The target was a Bacillus protein known as group-specific protein, possibly just one domain of it. Its sequence: MMNLKKEFNKQAFLEKNGEFSKNKLKDFLISEIEEDTLEDTIIFLKCEIGKENERLKEDLYHGDKYDGIILDGNQYLIKKEGKQAIIIDAISEEHSKETKFTRFELPIDTLLYIIINKDKILEEL

The starting design was a minibinder of 76 residues: GRFLTAEEREKDLELARERIERALRRGRPIVTFPYPISEDEYRLIRIPIDREKGVTVEEIQRERERKAEEIERELQ

Computed backbone of the complex, before any changes:
Amino acid sequence: MMNLKKEFNKQAFLEKNGEFSKNKLKDFLISEIEEDTLEDTIIFLKCEIGKENERLKEDLYHGDKYDGIILDGNQYLIKKEGKQAIIIDAISEEHSKETKFTRFELPIDTLLYIIINKDKILEEL
Amino acid sequence: GRFLTAEEREKDLELARERIERALRRGRPIVTFPYPISEDEYRLIRIPIDREKGVTVEEIQRERERKAEEIERELQ
């Protein structure tokens, strides 16, 4: 049997984003990703650029603080930029002067792998 | 918080209600509120939403208030 794997490289992720991003990724998964919201998040991440509004209109971010193609959330926003996803802790950005530790980014394909394998990833973090 | 005027408190309640209603409509697993402690510091109030039990806006507001009281006790 051929074994096709996608992997999350934790060390590379932390080197790029900083050590704080470990807890932010964990928090994002716990607070934003569940059965009902997982499907919409997958649709958003897989959707061709510019087609998101047709499927997810009410779930997209419509405010004026952030620009771009953004999936709205309770605390965390997901912005698509090219092949990258940028995760934004919008509550922290609104209520804190310190914004240095409020965002992390990773490839869209990596984020897809992470949210589909949420329970396994939470154990490894 | 404890430093809000009556008008600010009413506005805060209205915004909290809107956030709760949106979370319920969208099936979110948790609703999260900032709870300001000072000009530059805040805590998070997080309330799990049990979709199988049909949680109401009012129940979530009461839980938010309980957690706010707990935060205030911890600060003393």
């Amino acid at each position: 049997m051929m074994n096709l794997k996608k992997e999350f490289n934790k060390q590379a992720f932390l080197e790029k984003n900083g050590e704080f991003s470990k807890n932010k990724l964990k928090d994002f998964l716990i607070s934003e990703i569940e059965e009902d919201t997982l499907e919409d998040t997958i649709i958003f991440l897989k959707c061709e650029i510019g087609k998101e509004n047709e499927r997810l209109k009410e779930d997209l971010y419509h405010g004026d603080k952030y620009d771009g193609i953004i999936l709205d959330g309770n605390q965390y926003l997901i912005k698509k930029e090219g092949k990258q996803a940028i995760i934004i802790d919008a509550i922290s950005e609104e209520h804190s002067k310190e914004t240095k530790f409020t965002r992390f980014e990773l490839p869209i394909d990596t984020l897809l792998y992470i949210i589909i394998n949420k329970d396994k990833i939470l154990e490894e973090l | 918080g404890r430093f809000l005027t009556a008008e600010e408190r009413e506005k805060d309640l209205e915004l909290a209600r809107e956030r709760i209603e949106r979370a319920l409509r969208r099936g979110r697993p948790i609703v999260t509120f900032p709870y300001p402690i000072s000009e530059d510091e805040y805590r998070l109030i997080r309330i799990p939403i049990d979709r199988e039990k049909g949680v109401t806006v009012e129940e979530i507001q009461r839980e938010r208030e309980r957690k706010a009281e707990e935060i205030e006790r911890e600060l003393q």

The site spanned several helices and loops of the target. It took in an acid-rich stretch from Asp27 to Thr37, the helical pair Glu58 and Asp59, a loop from Leu71 to Gln75, and residues between Ile91 and Lys97. All structures and binding outcomes here were estimated by computation, and none was measured. Each mutant was made from the best design so far, called the template, and compared with it.

The first mutant changed binder proline 29 to asparagine, in a loop, and valine 31 to histidine, in the first strand. The starting design could not be placed reliably on the target, so none of its residues had assignable contacts. The predicted outcome was a loss of affinity. The mutant could not be placed either, leaving the loss unexplained, and both swaps were dropped.

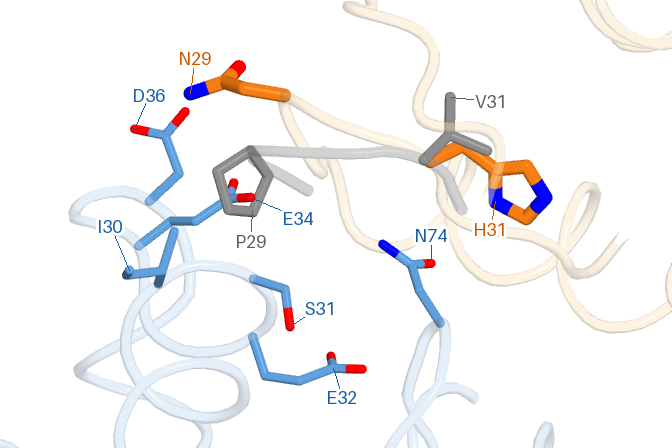
Proline 29 to asparagine and valine 31 to histidine near target Ser31, Glu32 and Glu34, with old side chains gray, new ones orange and target residues blue. The close-ups each come from a single predicted structure, whose polar contacts are dashed; a bond that most other predictions lack is treated as absent in the text.

The second mutant changed arginine 46 to glutamate, reversing a charge in the binder's second strand. Set against the template, it was a weaker binder in the prediction. With no dependable model of either complex, the loss could not be traced to a contact, and arginine stayed.

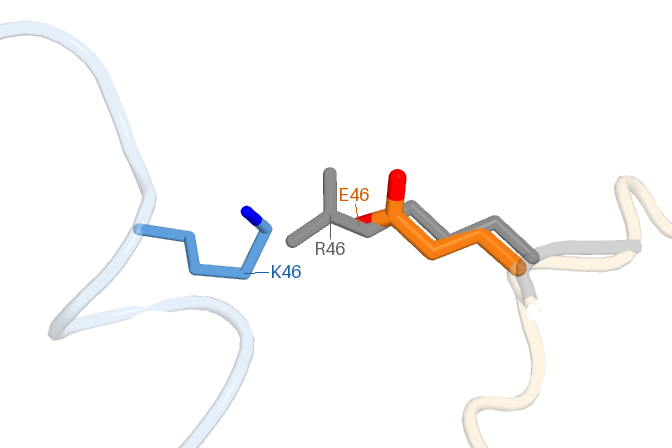
Arginine 46 to glutamate, with target Lys46 and the old binder overlaid on the new pose.

Next came isoleucine 30 to leucine and proline 34 to isoleucine, both in the binder's first strand. The binder ended up with worse predicted binding. Its position remained uncertain, so neither hydrophobic swap could be interpreted, and neither was kept.

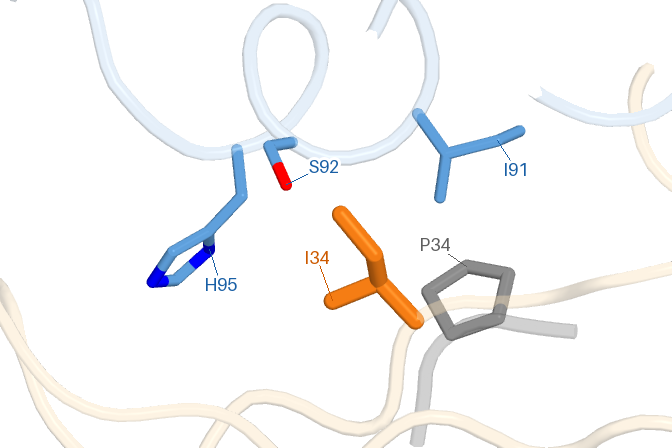
Proline 34 to isoleucine, with target Ile91, Ser92 and His95.

The fourth mutant combined leucine 24 to isoleucine, in the binder's first helix, with proline 34 to valine. With these introduced, the computed verdict was impaired binding. Side chains branched at the beta carbon generally suit strands better than helices, but there was no trustworthy complex to show whether that mattered. The template was unchanged.

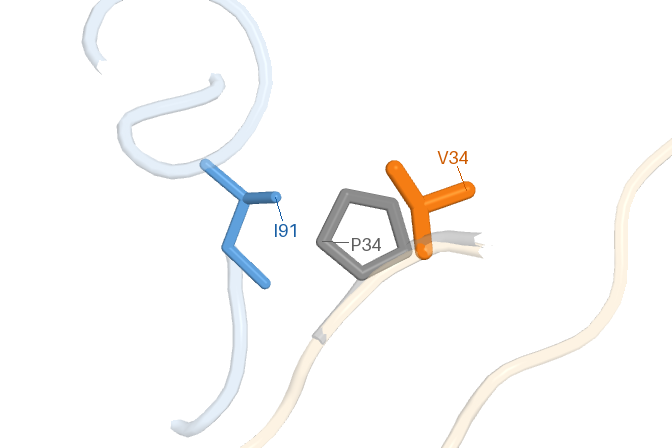
Proline 34 to valine, with target Ile91 and the old binder overlaid on the new pose.

The fifth mutant put aromatic rings into the binder's first strand, through threonine 32 to histidine and proline 34 to tyrosine. The prediction was a loss of affinity. Again no clear binding arrangement emerged to explain it, and the starting design remained the template.

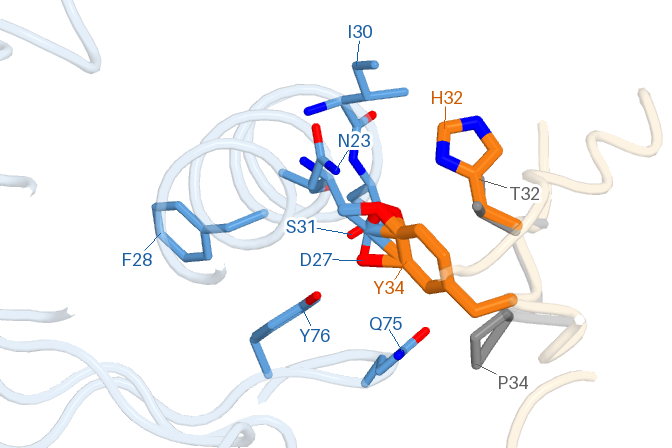
Threonine 32 to histidine and proline 34 to tyrosine, with target Asp27, Phe28, Gln75 and Tyr76 and the old binder overlaid on the new pose.

The sixth mutant changed binder arginine 22 to phenylalanine, in the first helix, and aspartate 40 to glycine, in a loop. Compared with the template, it was predicted to be a stronger binder, and it became the new template. The complex now had a well-defined arrangement. Binder Phe22 lay against target Asp72 and Gly73, and the backbone of binder Gly40 formed a hydrogen bond with that of target Lys97. A glycine leaves its backbone exposed, so target Gly73 plausibly offered the flat ring a place to rest, while the binder's new glycine may have let its loop bend toward the target. Neither swap was tried alone, so the credit could not be divided.

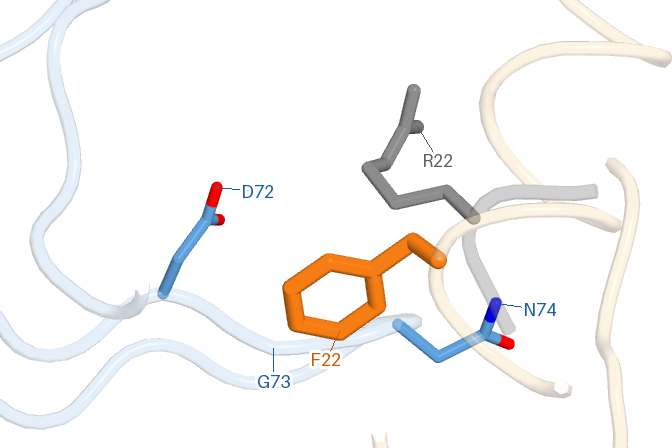
Arginine 22 to phenylalanine, with target Asp72, Gly73 and Asn74.

On this template, arginine 19 to leucine, in the first helix, was paired with glutamate 39 to arginine, in a loop. Binder Arg19 had hydrogen-bonded to the backbone of target Asn74 and leaned on Ile91, whereas binder Glu39 had only grazed target Lys97. Modelled binding ended up far worse, and the swaps were discarded. The mutant had no reliable placement. Leucine's side chain cannot donate a hydrogen bond, which offered one likely cause, though a new positive charge near target Lys97 could also have hurt.

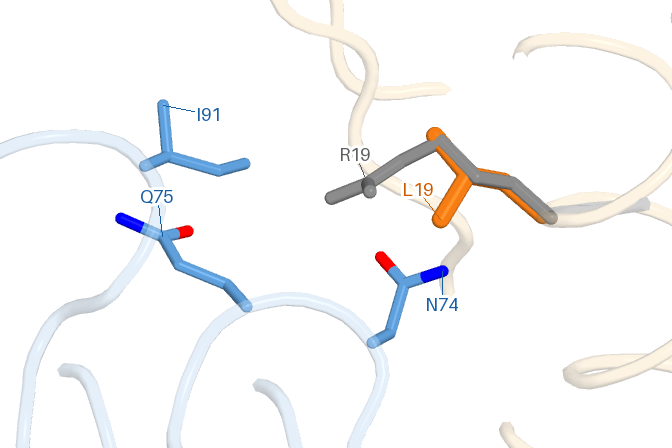
Arginine 19 to leucine, overlaid on the earlier pose, with target Asn74, Gln75 and Ile91.

The eighth mutant changed binder proline 29 to isoleucine and proline 34 to leucine. The first proline had rested on target Ser31 and Glu34, the second on target Ile91 and His95. With both replaced, the predicted verdict was severe impairment, and the template stood. No new contacts could be assigned. Proline provides a compact nonpolar surface and restrains the backbone, and either property may have been missed.

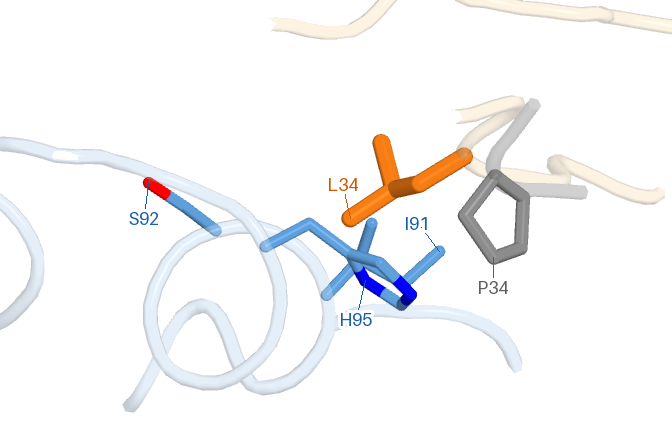
Proline 34 to leucine, overlaid on the earlier pose, with target Ile91, Ser92 and His95.

The ninth mutant carried arginine 19 to lysine and, in a loop, arginine 28 to glutamate. Binder Arg19 had engaged target Asn74 and Ile91, while binder Arg28 had lain against target Glu32 and Thr37, forming a salt bridge with the former. The computed outcome was a large loss of affinity, with no settled complex, and the pair was dropped. The new glutamate may have been repelled by target Glu32, and lysine may have lacked arginine's reach and hydrogen-bonding geometry.

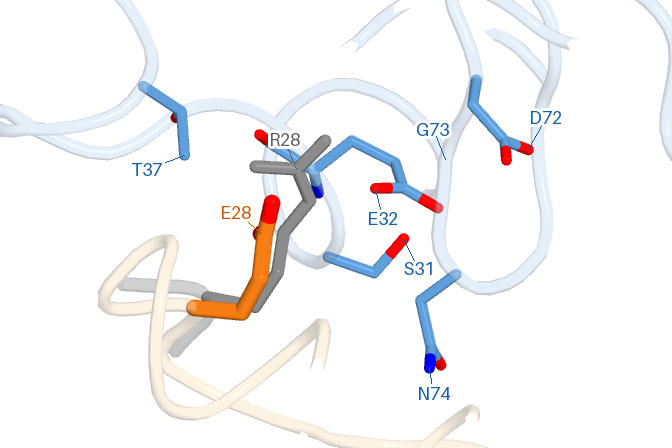
Arginine 28 to glutamate, overlaid on the earlier pose, with target Glu32, Thr37 and Asp72.

The tenth mutant changed arginine 26 to asparagine, in the first helix, and arginine 51 to phenylalanine, in a loop. Binder Arg26 had formed salt bridges with target Asp40 and Asp59, and binder Arg51 with target Asp36. Against the template, this was a far weaker predicted binder, and it was set aside. Its placement was uncertain. Neither neutral replacement could form a salt bridge, so lost attraction to the acidic surface was a likely cause.

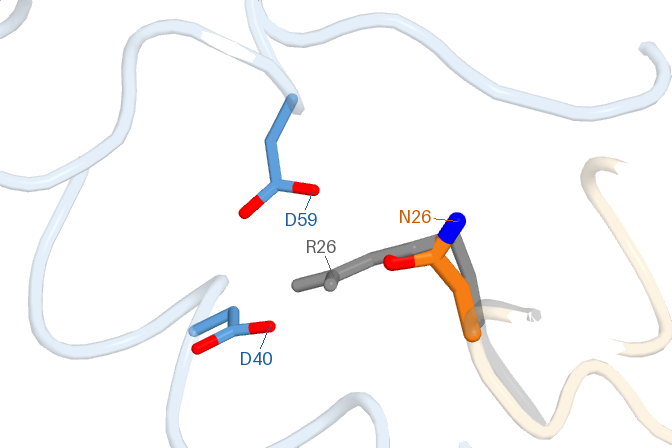
Arginine 26 to asparagine, overlaid on the earlier pose, with target Asp40 and Asp59.

Then came isoleucine 30 to threonine with proline 34 to glutamine. Binder Ile30 had lightly brushed the target's own Ile30, Ser31 and Asn74, and binder Pro34 had sat against target Ile91 and His95. The binder ended up binding far worse in the model, without a dependable position, and neither swap was kept. Both made the strand more polar, which may have suited the target's isoleucines poorly. However, mutants with nonpolar replacements for Pro34 had also lost ground, so proline's shape may have mattered more.

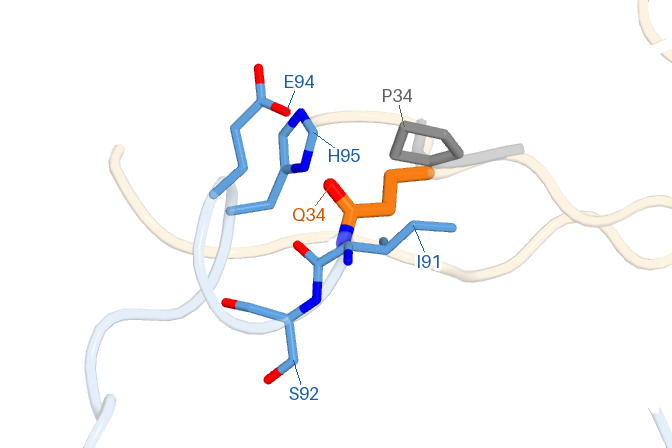
Proline 34 to glutamine, overlaid on the earlier pose, with target Ile91, Glu94 and His95.

The twelfth mutant combined arginine 28 to tyrosine with tyrosine 42 to glutamine, in the second strand. Binder Arg28 had contacted target Glu32 and Thr37, and binder Tyr42 had covered target Ile91, Ser92, His95 and Ser96. With these swaps, the computed verdict was essentially no change, so the template was retained. Binder Tyr28 lacked the salt bridge but touched target Glu32, Thr37, Gly73 and Asn74. Binder Gln42 hydrogen-bonded to the backbone of target Ile91 and His95. Elsewhere, binder Arg19 and Thr32 traded their hydrogen bonds to target Asn74 for links to Glu94 and Gln75 respectively, and the backbone of binder Ile30 bonded to Asn74 instead. Gains and losses apparently balanced.

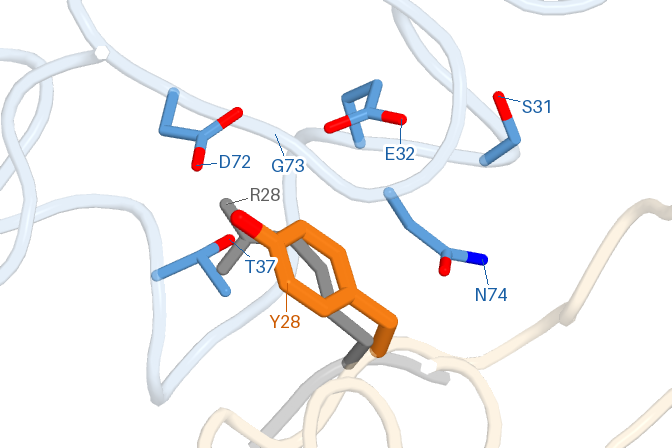
Arginine 28 to tyrosine, with target Glu32, Thr37, Gly73 and Asn74.

A single swap followed, arginine 46 to histidine. Binder Arg46 had made a salt bridge with target Asp27 and a hydrogen bond to Gln75. The predicted outcome was a steep loss of affinity, and arginine stayed. The mutant could not be positioned with any certainty. Histidine is shorter and mostly uncharged at neutral pH, so the position probably needed a long, positive side chain, a reading consistent with the earlier loss with glutamate.

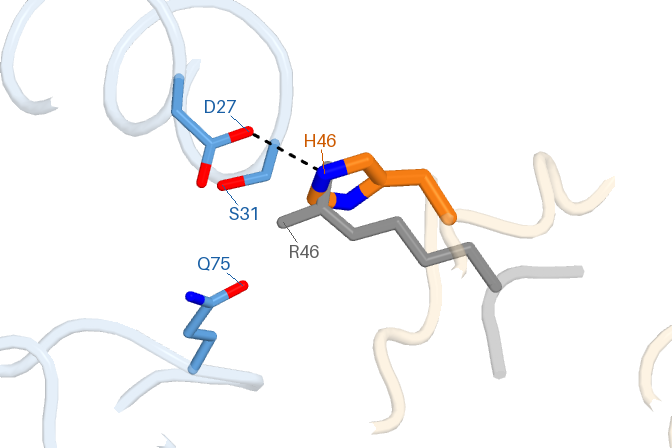
Arginine 46 to histidine, with target Asp27, Ser31 and Gln75.

The fourteenth mutant changed only arginine 28 to asparagine, replacing the binder side chain that had paired with target Glu32 and touched Thr37. Set against the template, it was a far stronger predicted binder, and it took over as template. Binder Asn28 hydrogen-bonded to target Glu32. Binder Pro29 now also rested on that glutamate, and binder Arg26 gained a hydrogen bond to the backbone of target Asp72. A short, neutral amide seemingly let the loop settle more snugly. That fitted the mutants with bulky tyrosine and negative glutamate here, although each of those carried a second swap.

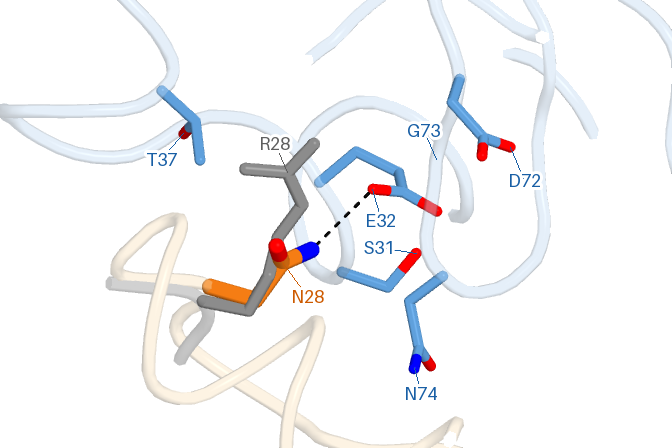
Arginine 28 to asparagine, with target Ser31, Glu32, Thr37 and Asp72.

The fifteenth mutant changed the neighboring binder residue, proline 29 to lysine. The proline had lain across target Ser31, Glu32 and Glu34. The binder was predicted to bind about as well as before, and the swap was not adopted. Binder Lys29 touched target Glu34, made a backbone hydrogen bond to it, and formed a salt bridge with Glu35. Binder Leu44 also reached target Ile91. However, binder Arg26 gave up its salt bridges with target Asp40 and Asp59 while gaining a hydrogen bond to Thr41, which may have offset the gains.

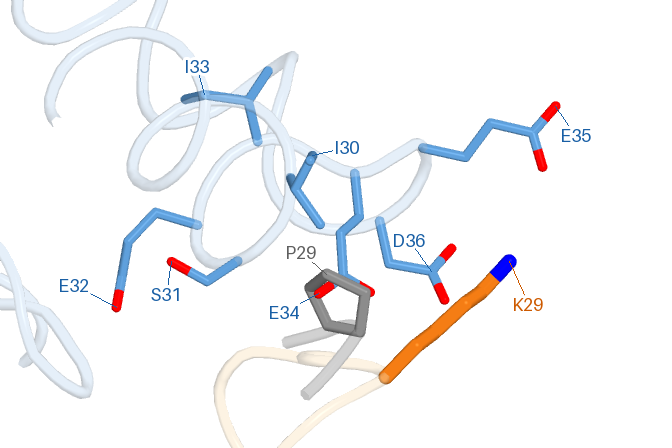
Proline 29 to lysine, with target Ser31, Glu32, Glu34 and Glu35.

The sixteenth mutant changed arginine 26 to lysine and arginine 46 to lysine. Binder Arg26 had engaged target Asp40, Asp59 and the backbone of Asp72, and binder Arg46 had engaged target Asp27 and Gln75. With both introduced, the modelled verdict was improved binding, and this became the template. Binder Lys46 kept the salt bridge and hydrogen bond and added a hydrogen bond to target Ser31. Binder Lys26 made only glancing contacts, but binder Arg25 took up a salt bridge with target Asp59. Binder Asn28 also bonded to the backbone of target Ser31, and binder Thr32 settled against target Gln75. Keeping the charges on slimmer side chains may have allowed this adjustment, though the two effects could not be separated.

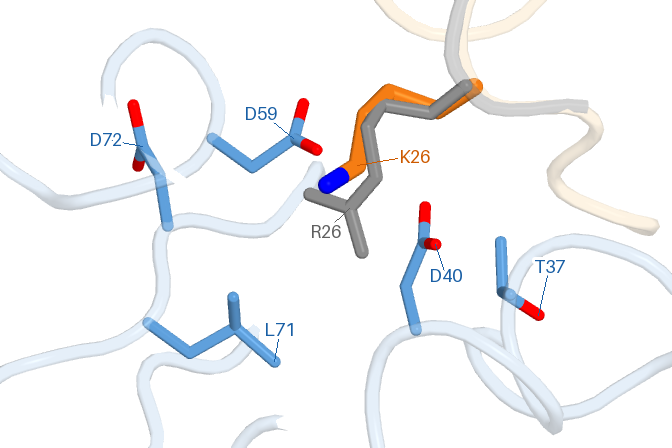
Arginine 26 to lysine, with target Thr37, Asp40, Asp59, Leu71 and Asp72.

The seventeenth mutant paired arginine 19 to threonine with proline 34 to tyrosine. Binder Arg19 had still bonded to the backbone of target Asn74 and touched Ile91, and binder Pro34 had rested on target Ile91 and His95. The prediction was a large loss of affinity, and the swaps were dropped. No reliable complex remained. Threonine was probably too short to reach the target loop, and tyrosine may have disturbed the fit that proline provided.

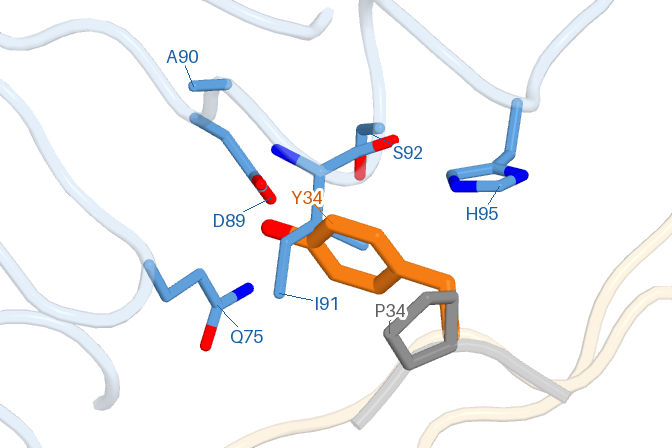
Proline 34 to tyrosine, overlaid on the earlier pose, with target Gln75, Ile91, Ser92 and His95.

The best design overall was the sixteenth mutant, which had a confidently modelled interface and far better predicted binding than the start. It carried arginine 22 to phenylalanine, arginine 26 to lysine, arginine 28 to asparagine, aspartate 40 to glycine and arginine 46 to lysine.

Its sequence: GRFLTAEEREKDLELARERIEFALRKGNPIVTFPYPISEGEYRLIKIPIDREKGVTVEEIQRERERKAEEIERELQ

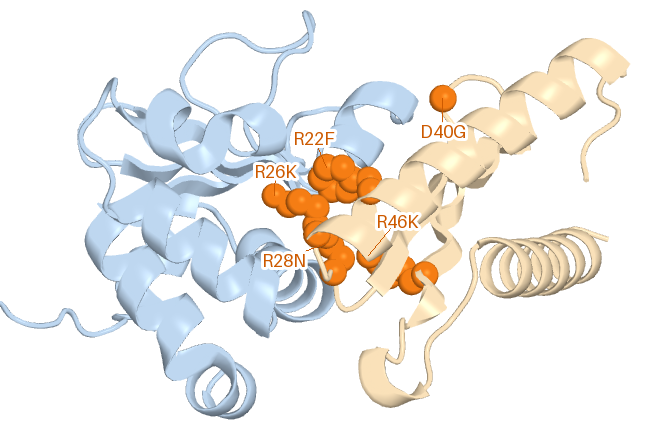
The whole final complex, with the target pale blue, the binder pale orange and the side chains that differ from the start as orange spheres.

Against this target, the predictions favored long, positive side chains facing the aspartates, with binder Lys46 at target Asp27, Arg25 at Asp59 and Arg51 at Asp36. The evidence was clearest at position 46, where arginine and lysine served but histidine and glutamate did not. Charge pairing was not always preferred, since at binder position 28 a small, neutral amide bonding to target Ser31 and Glu32 did far better than arginine. Lysine was acceptable at position 26.

At the target loop from Asp72 to Gln75, the favored design presented an aromatic ring at binder position 22, introduced together with Gly40, and hydrogen-bonding groups from Arg19 and Thr32. Binder Pro29 and Ile30 supplied nonpolar contact around target Ser31, and binder Pro34 and Tyr42 covered the region from target Ile91 to Ser96. Every mutant that replaced binder Arg19 or Pro34 fared worse, though always with another swap present. With that same caution, the predictions argued against an acid at position 28 and against neutralizing positions 26 and 51 together, and favored leaving Arg19 and Pro34 in place beside target Ile91.